User: A tryptophan sits among the helices and strands of this site on MraZ, a bacterial transcriptional regulator. I have the target and a starting minibinder.

Target: MSYLFGNAKTSVDDKGRLSLPAVFRNAINEKIRNKLFLTLGHDNSIYGYPLDEWKKIIERNRLKDYDDPQVRLRIRQMATNFDVVKIDKQGRVYLPVHLMKKVGIQKEVLILGTVDKMEFWNPNGYQTYSNGNMKAI

Starting binder: SLEEELAQIARYEADDPPERKRRNEEIARALAREFPGYSTLQIYRFIRAFWALLEVEGQAGETDIRLLIRRAKSLVRTMAGLPQ

Co-folded model of the target and the binder:
Amino acid sequence: MSYLFGNAKTSVDDKGRLSLPAVFRNAINEKIRNKLFLTLGHDNSIYGYPLDEWKKIIERNRLKDYDDPQVRLRIRQMATNFDVVKIDKQGRVYLPVHLMKKVGIQKEVLILGTVDKMEFWNPNGYQTYSNGNMKAI
Amino acid sequence: SLEEELAQIARYEADDPPERKRRNEEIARALAREFPGYSTLQIYRFIRAFWALLEVEGQAGETDIRLLIRRAKSLVRTMAGLPQ
């Protein structure tokens, strides 16, 4: 397993696609490297999971306490803001417009690797989020 | 728009066999009946996830429509936080 702590800035082309950096693509098992599972994050971003990590999320969710209203709210938010996209042979993805609108992505995209997932951000939105939420230990 | 959303469904399915597209229509009708709070586009996104799971499990050749519908419903219940 690779830990991805770096970032990459890219842009959506005129067809709505962006290139995944090779370091992120190559961390995905080759047999499942053809798809990403996208959902709205806990923050103002899009989370992208390879299939094996997404399966872990589904199994974890099966075990949660659905009597807790905060659990239900988050799971339903994820389900209503979900998509699956193909990764083509050149490593490009079509980032869904319905998710881009939710997080304010229009052209420029910041991509972060966060161990088990990629995060897709409006770069200015990430700067605001990071400055407002960064805490020293 | 709805027209753009339907085009996205068609684009995603462009390389699928016609039989897969027909089974997706049957699965989508069954899901829409049980989960009326989701749009057609959202239902098809669940179907994409469903087939991806079957493919990695070596089960994408399954043809029993009742089994496919039962498994797709179970996945959607888990994803939506609903009881099995």

What surrounds that tryptophan?

Expert: Target W54 shares a greasy patch with F37, L51, I58 and F82, bordered by charged K35, D83 and K86. Binder helix 3 lies across it. All structures here are computer models, and binding effects are predicted from them, not measured.

User: The first round is Q42→N. Binder Q42, in helix 3, hydrogen-bonds to the backbone of target T80. How does affinity compare with the starting design?

Expert: The predictions match closely, so the start stays. The shorter amide bonds to target A79's backbone instead, apparently an even trade.

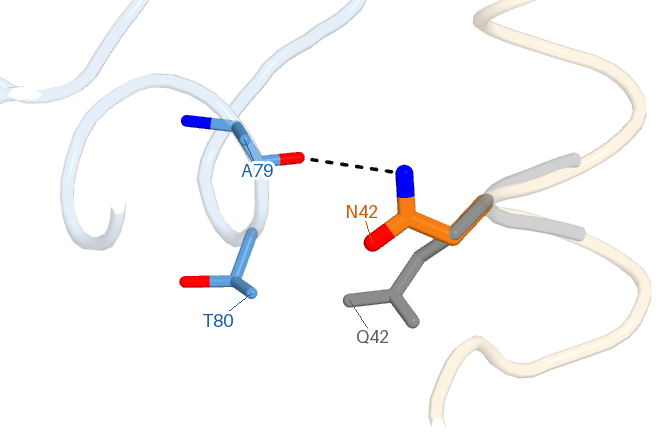
Q42→N beside target A79 and T80, with the old side chain gray, the new one orange and target residues blue. Each close-up shows one of several predicted models, with close polar atoms joined by dashes; the description keeps to bonds found in a majority of the models.

User: Binder A52, in helix 3, rests on target F37. How does A52→M fare?

Expert: It is predicted to fare worse. Methionine reaches target K35, L36, F37, L51, W54 and V84, but binder A49 loses target F82. The bulk may disturb the helix's seating.

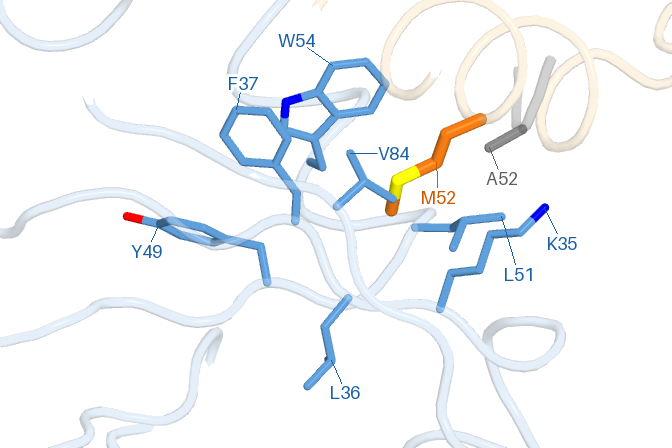
A52→M among target K35, L36, F37, L51, W54 and V84.

User: Next come Y38→F, R45→H, V56→L and L75→Y together. Y38 touches target A79 and T80, R45 engages F82, D83 and H98, V56 meets I32 and L51, and L75 grazes W54 and I58. Would this be an improvement?

Expert: No, a large predicted setback, with no reliable placement of the binder. Losing R45's salt bridge to target D83 could matter, but no replacement is tested alone.

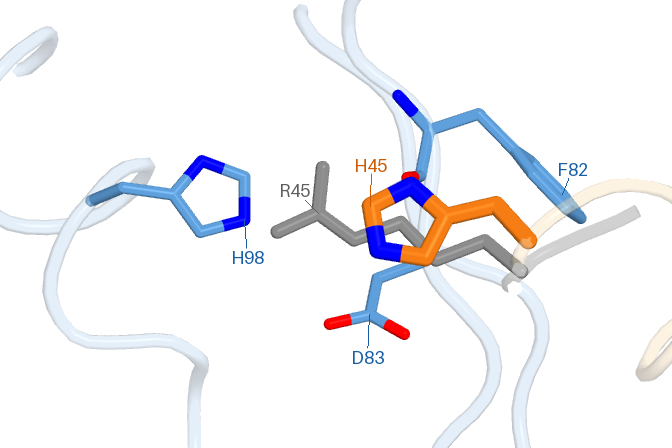
R45→H near target F82, D83 and H98.

User: Binder A49, in helix 3, sits against target F37, W54 and F82. Could A49→G tighten the hold?

Expert: No, the predicted hold is far looser. Glycine only brushes target F37, F82 and V84. Removing the methyl probably leaves a gap and destabilizes the helix.

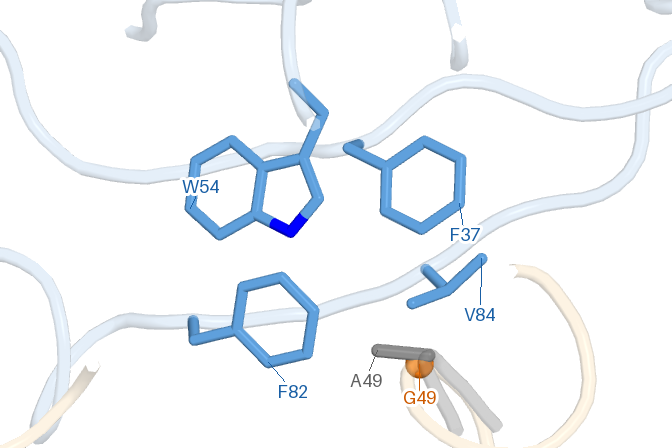
A49→G by target F37, W54, F82 and V84.

User: Binder F50, in helix 3, has no lasting target contact. How does F50→L compare?

Expert: It outperforms the start in predicted affinity and becomes the best design so far. Leucine also stays off the target, while binder Q8 and Y12 gain target V97 and Y94, and Y12 loses its backbone bond to K86. Repacking within the binder may be responsible.

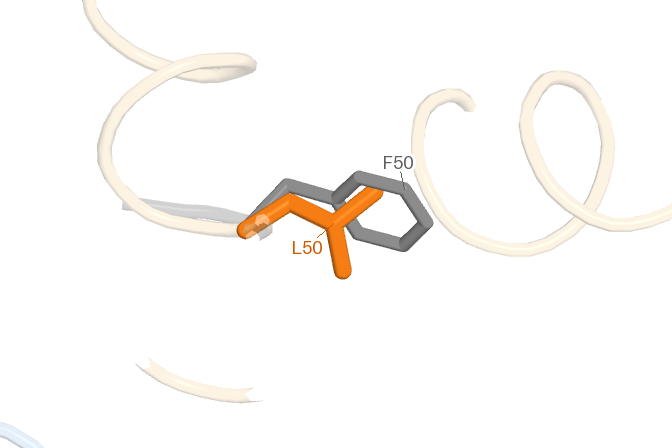
F50→L, with no target residue close enough to draw.

User: How do S1→N, E5→D, Q42→E and R45→G fare together? S1 grazes target K101, E5 touches H98, Q42 bonds to T80, and R45 grips F82, D83 and H98.

Expert: Far worse, by prediction. Binder N1 and D5 make no stable contact, E42 bonds to target N81's backbone, and G45 cannot form the salt bridge. That loss is a plausible cause, though not isolated.

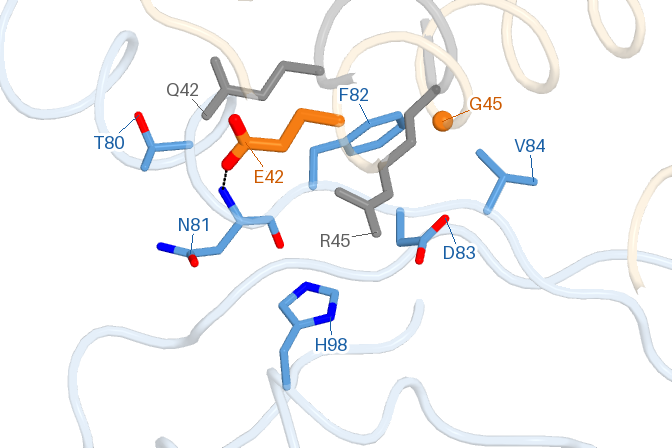
R45→G and Q42→E near target T80, N81, F82, D83 and H98.

User: Binder P17 lies in a loop, without persistent target contact. Would P17→S be a step up?

Expert: No, a large computed setback. Serine stays clear of the target too, yet binder E5 loses target H98 and binder L53 loses W54. Proline's rigidity may help position the neighboring helices.

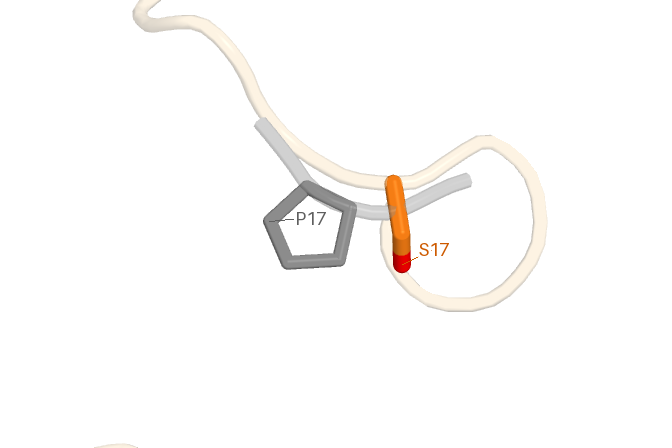
P17→S, with no target residue within drawing range.

User: In that loop, binder D15 forms a salt bridge with target K86. Could D15→A give a tighter hold?

Expert: No, a much looser one is expected. The bridge goes, as does binder Y12's bond to target Y94's backbone. The charge pair likely secures this edge.

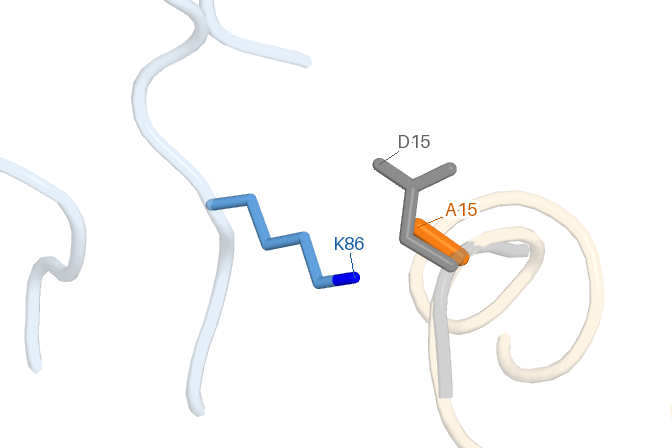
D15→A beside target K86.

User: Binder M79, in helix 4, lies against target W54 and F82. How does M79→F compare?

Expert: It falls far short in predicted affinity. The ring contacts target I58 and A79 instead, and binder L53 loses W54. It may fit less well than flexible methionine.

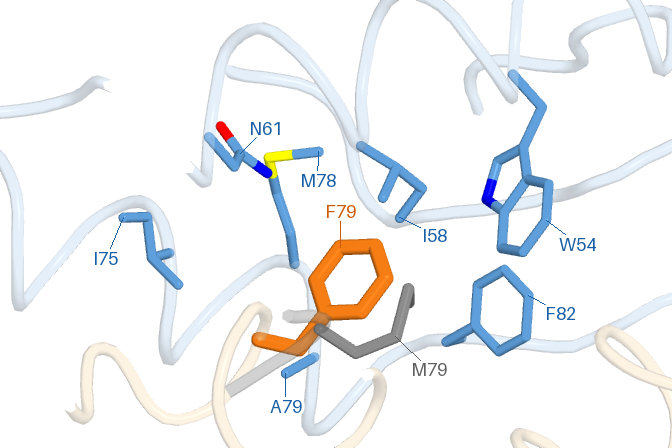
M79→F among target W54, I58, A79 and F82.

User: How does M79→Q fare at that same spot against W54 and F82?

Expert: It is predicted to fare worse. Glutamine only skims target F37, W54, I75, R76 and A79. Its polar tip probably suits this greasy patch poorly.

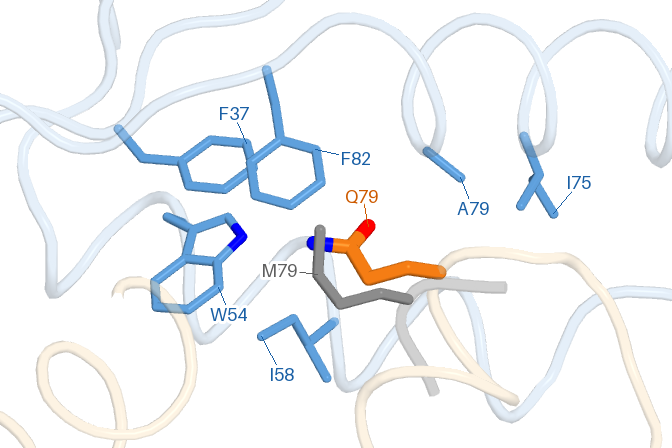
M79→Q near target F37, W54, I75 and A79.

User: Now take R23→Q and E25→A in helix 2, Q42→N, and R66→E in helix 4. Only Q42 has a regular target partner, T80. Would this set improve things?

Expert: Yes, a predicted improvement, and the new best design so far. N42 bonds to target A79's backbone, and the other three remain away from the target. Binder Y12 gains a hydrogen bond to target D83, while binder E4, E5 and Q8 lose contacts. Q42→N alone was neutral earlier, and the contacts don't settle the credit.

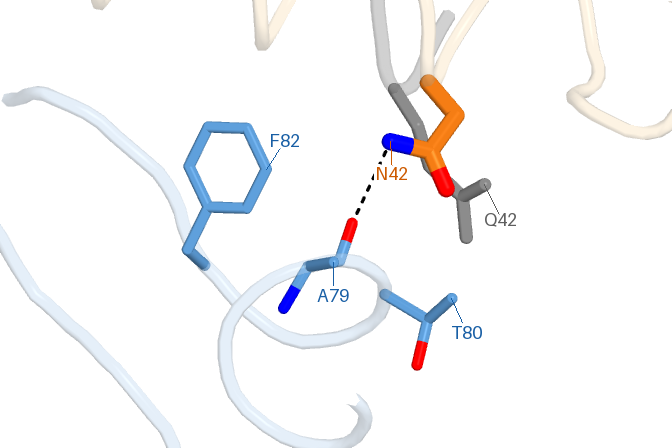
Q42→N near target A79, T80 and F82.

User: Binder T78, in helix 4, touches target I58, N61 and R62. Could T78→I tighten the hold?

Expert: No, the modelled hold stays similar, so threonine remains. Isoleucine keeps the same partners, suggesting this partly polar rim gains little from extra hydrophobicity.

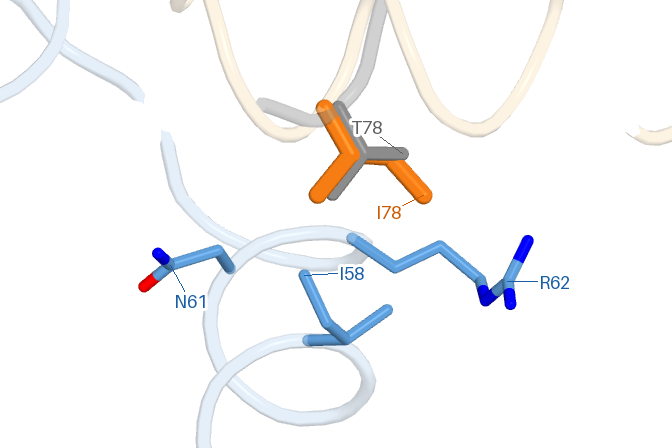
T78→I against target I58, N61 and R62.

User: Binder M79 now contacts target F37, I58 and F82. How does M79→F compare in this background?

Expert: It falls short of the best design so far in predicted affinity. The ring adds target W54 and A79, but binder L75 loses W54 and binder T78 loses I58. It seems to crowd its neighbors.

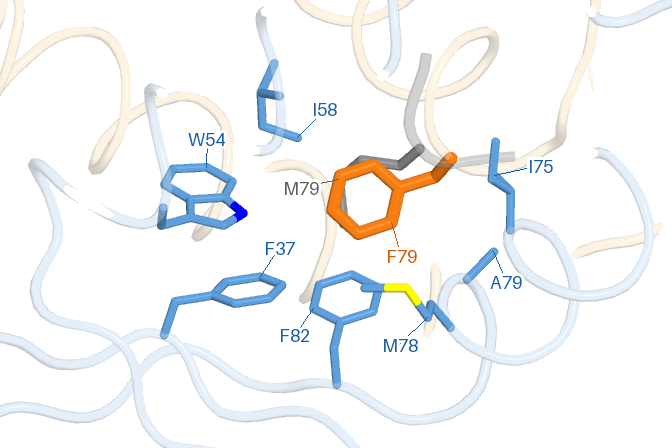
M79→F among target F37, W54, I58, A79 and F82.

User: Binder F46, in helix 3, covers target A79 and F82. How does F46→I fare?

Expert: Far worse in the predictions. Isoleucine keeps only F82, probably lacking the ring's reach and flat surface.

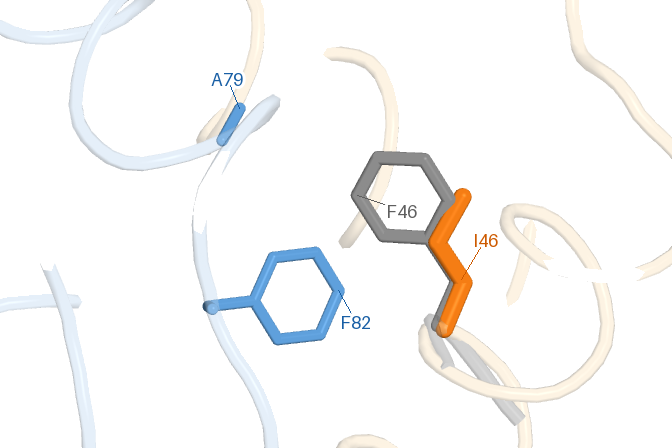
F46→I beside target A79 and F82.

User: Consider Y38→W, F46→V, A52→V and M79→I. Y38 touches target T80, F46 covers A79 and F82, A52 meets L51 and V84, and M79 contacts F37, I58 and F82. Would switching help?

Expert: No, a large predicted setback. W38 moves to target A79, V46 keeps only F82, V52 touches K35, F37 and L51, and I79 shifts to W54 and N61. Shrinking position 46 echoes the previous round, but the effects can't be separated.

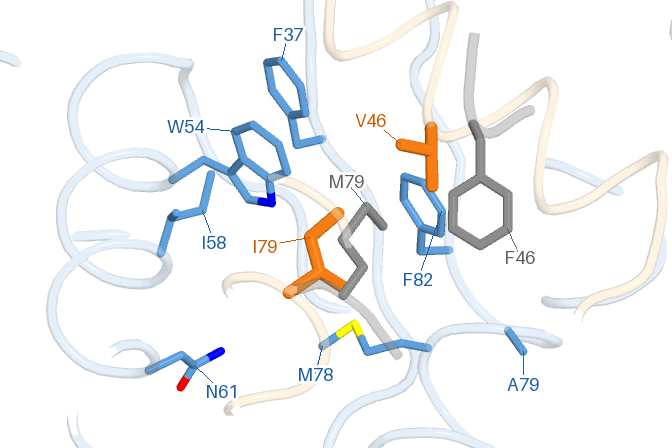
M79→I and F46→V near target W54, N61, A79 and F82.

User: Could I9→L, T63→S, L75→F and M79→F hold tighter? I9 and T63 lack stable target contacts, L75 rests on target W54 and I58, and M79 on F37, I58 and F82.

Expert: No, the computed hold is far looser. The binder shifts, F79 touches only target I75, and the other replacements make no lasting contact. Two added rings may overcrowd helix 4's face.

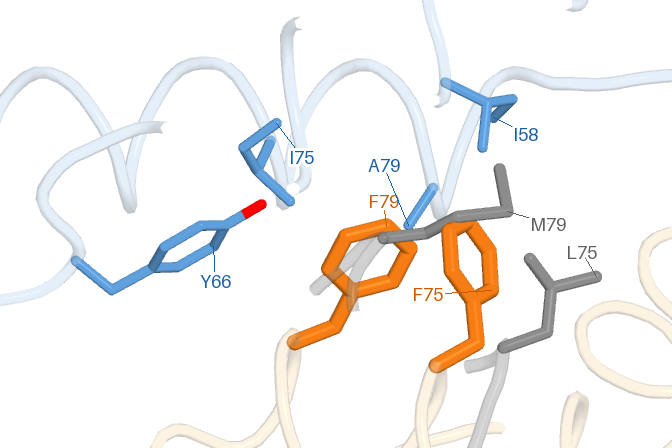
M79→F and L75→F near target I58, Y66, I75 and A79, with the old binder overlaid on the new pose.

User: Which design comes out best overall?

Expert: The one carrying F50→L, R23→Q, E25→A, Q42→N and R66→E. It is predicted to bind far better than the start, with a confidently modelled interface.

Final binder: SLEEELAQIARYEADDPPERKRQNAEIARALAREFPGYSTLNIYRFIRALWALLEVEGQAGETDIELLIRRAKSLVRTMAGLPQ

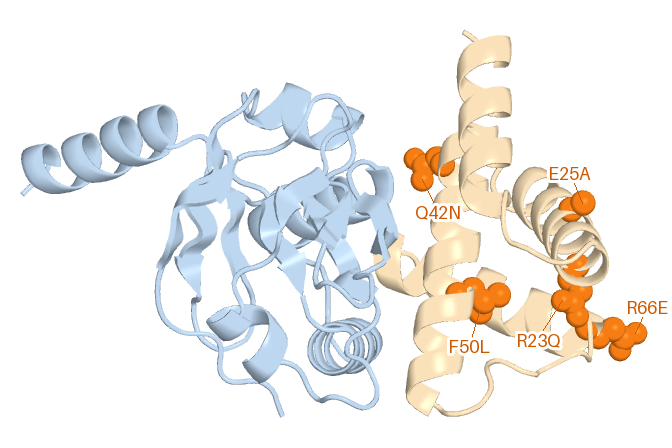
The final complex, with the target pale blue, the binder pale orange and the changed side chains as orange spheres.

User: What does this target want from a binder?

Expert: The predictions favor a snug hydrophobic center: an aromatic ring at binder position 46 over target A79 and F82, small alanines at 49 and 52, and flexible methionine at 79, with L53 and L75 against target W54.

Around it, they favor complementary charges, notably binder D15 for target K86. Binder R45 and R48 pair with target D83, and binder E55 with K35, though none is tested alone. Either amide serves at binder 42, and threonine or isoleucine at 78. Away from the target, leucine at 50 and proline at 17 are favored.

They argue against glycine at 49, methionine at 52, isoleucine at 46, and a ring or polar tip at 79. Touching more target residues does not by itself improve predicted binding.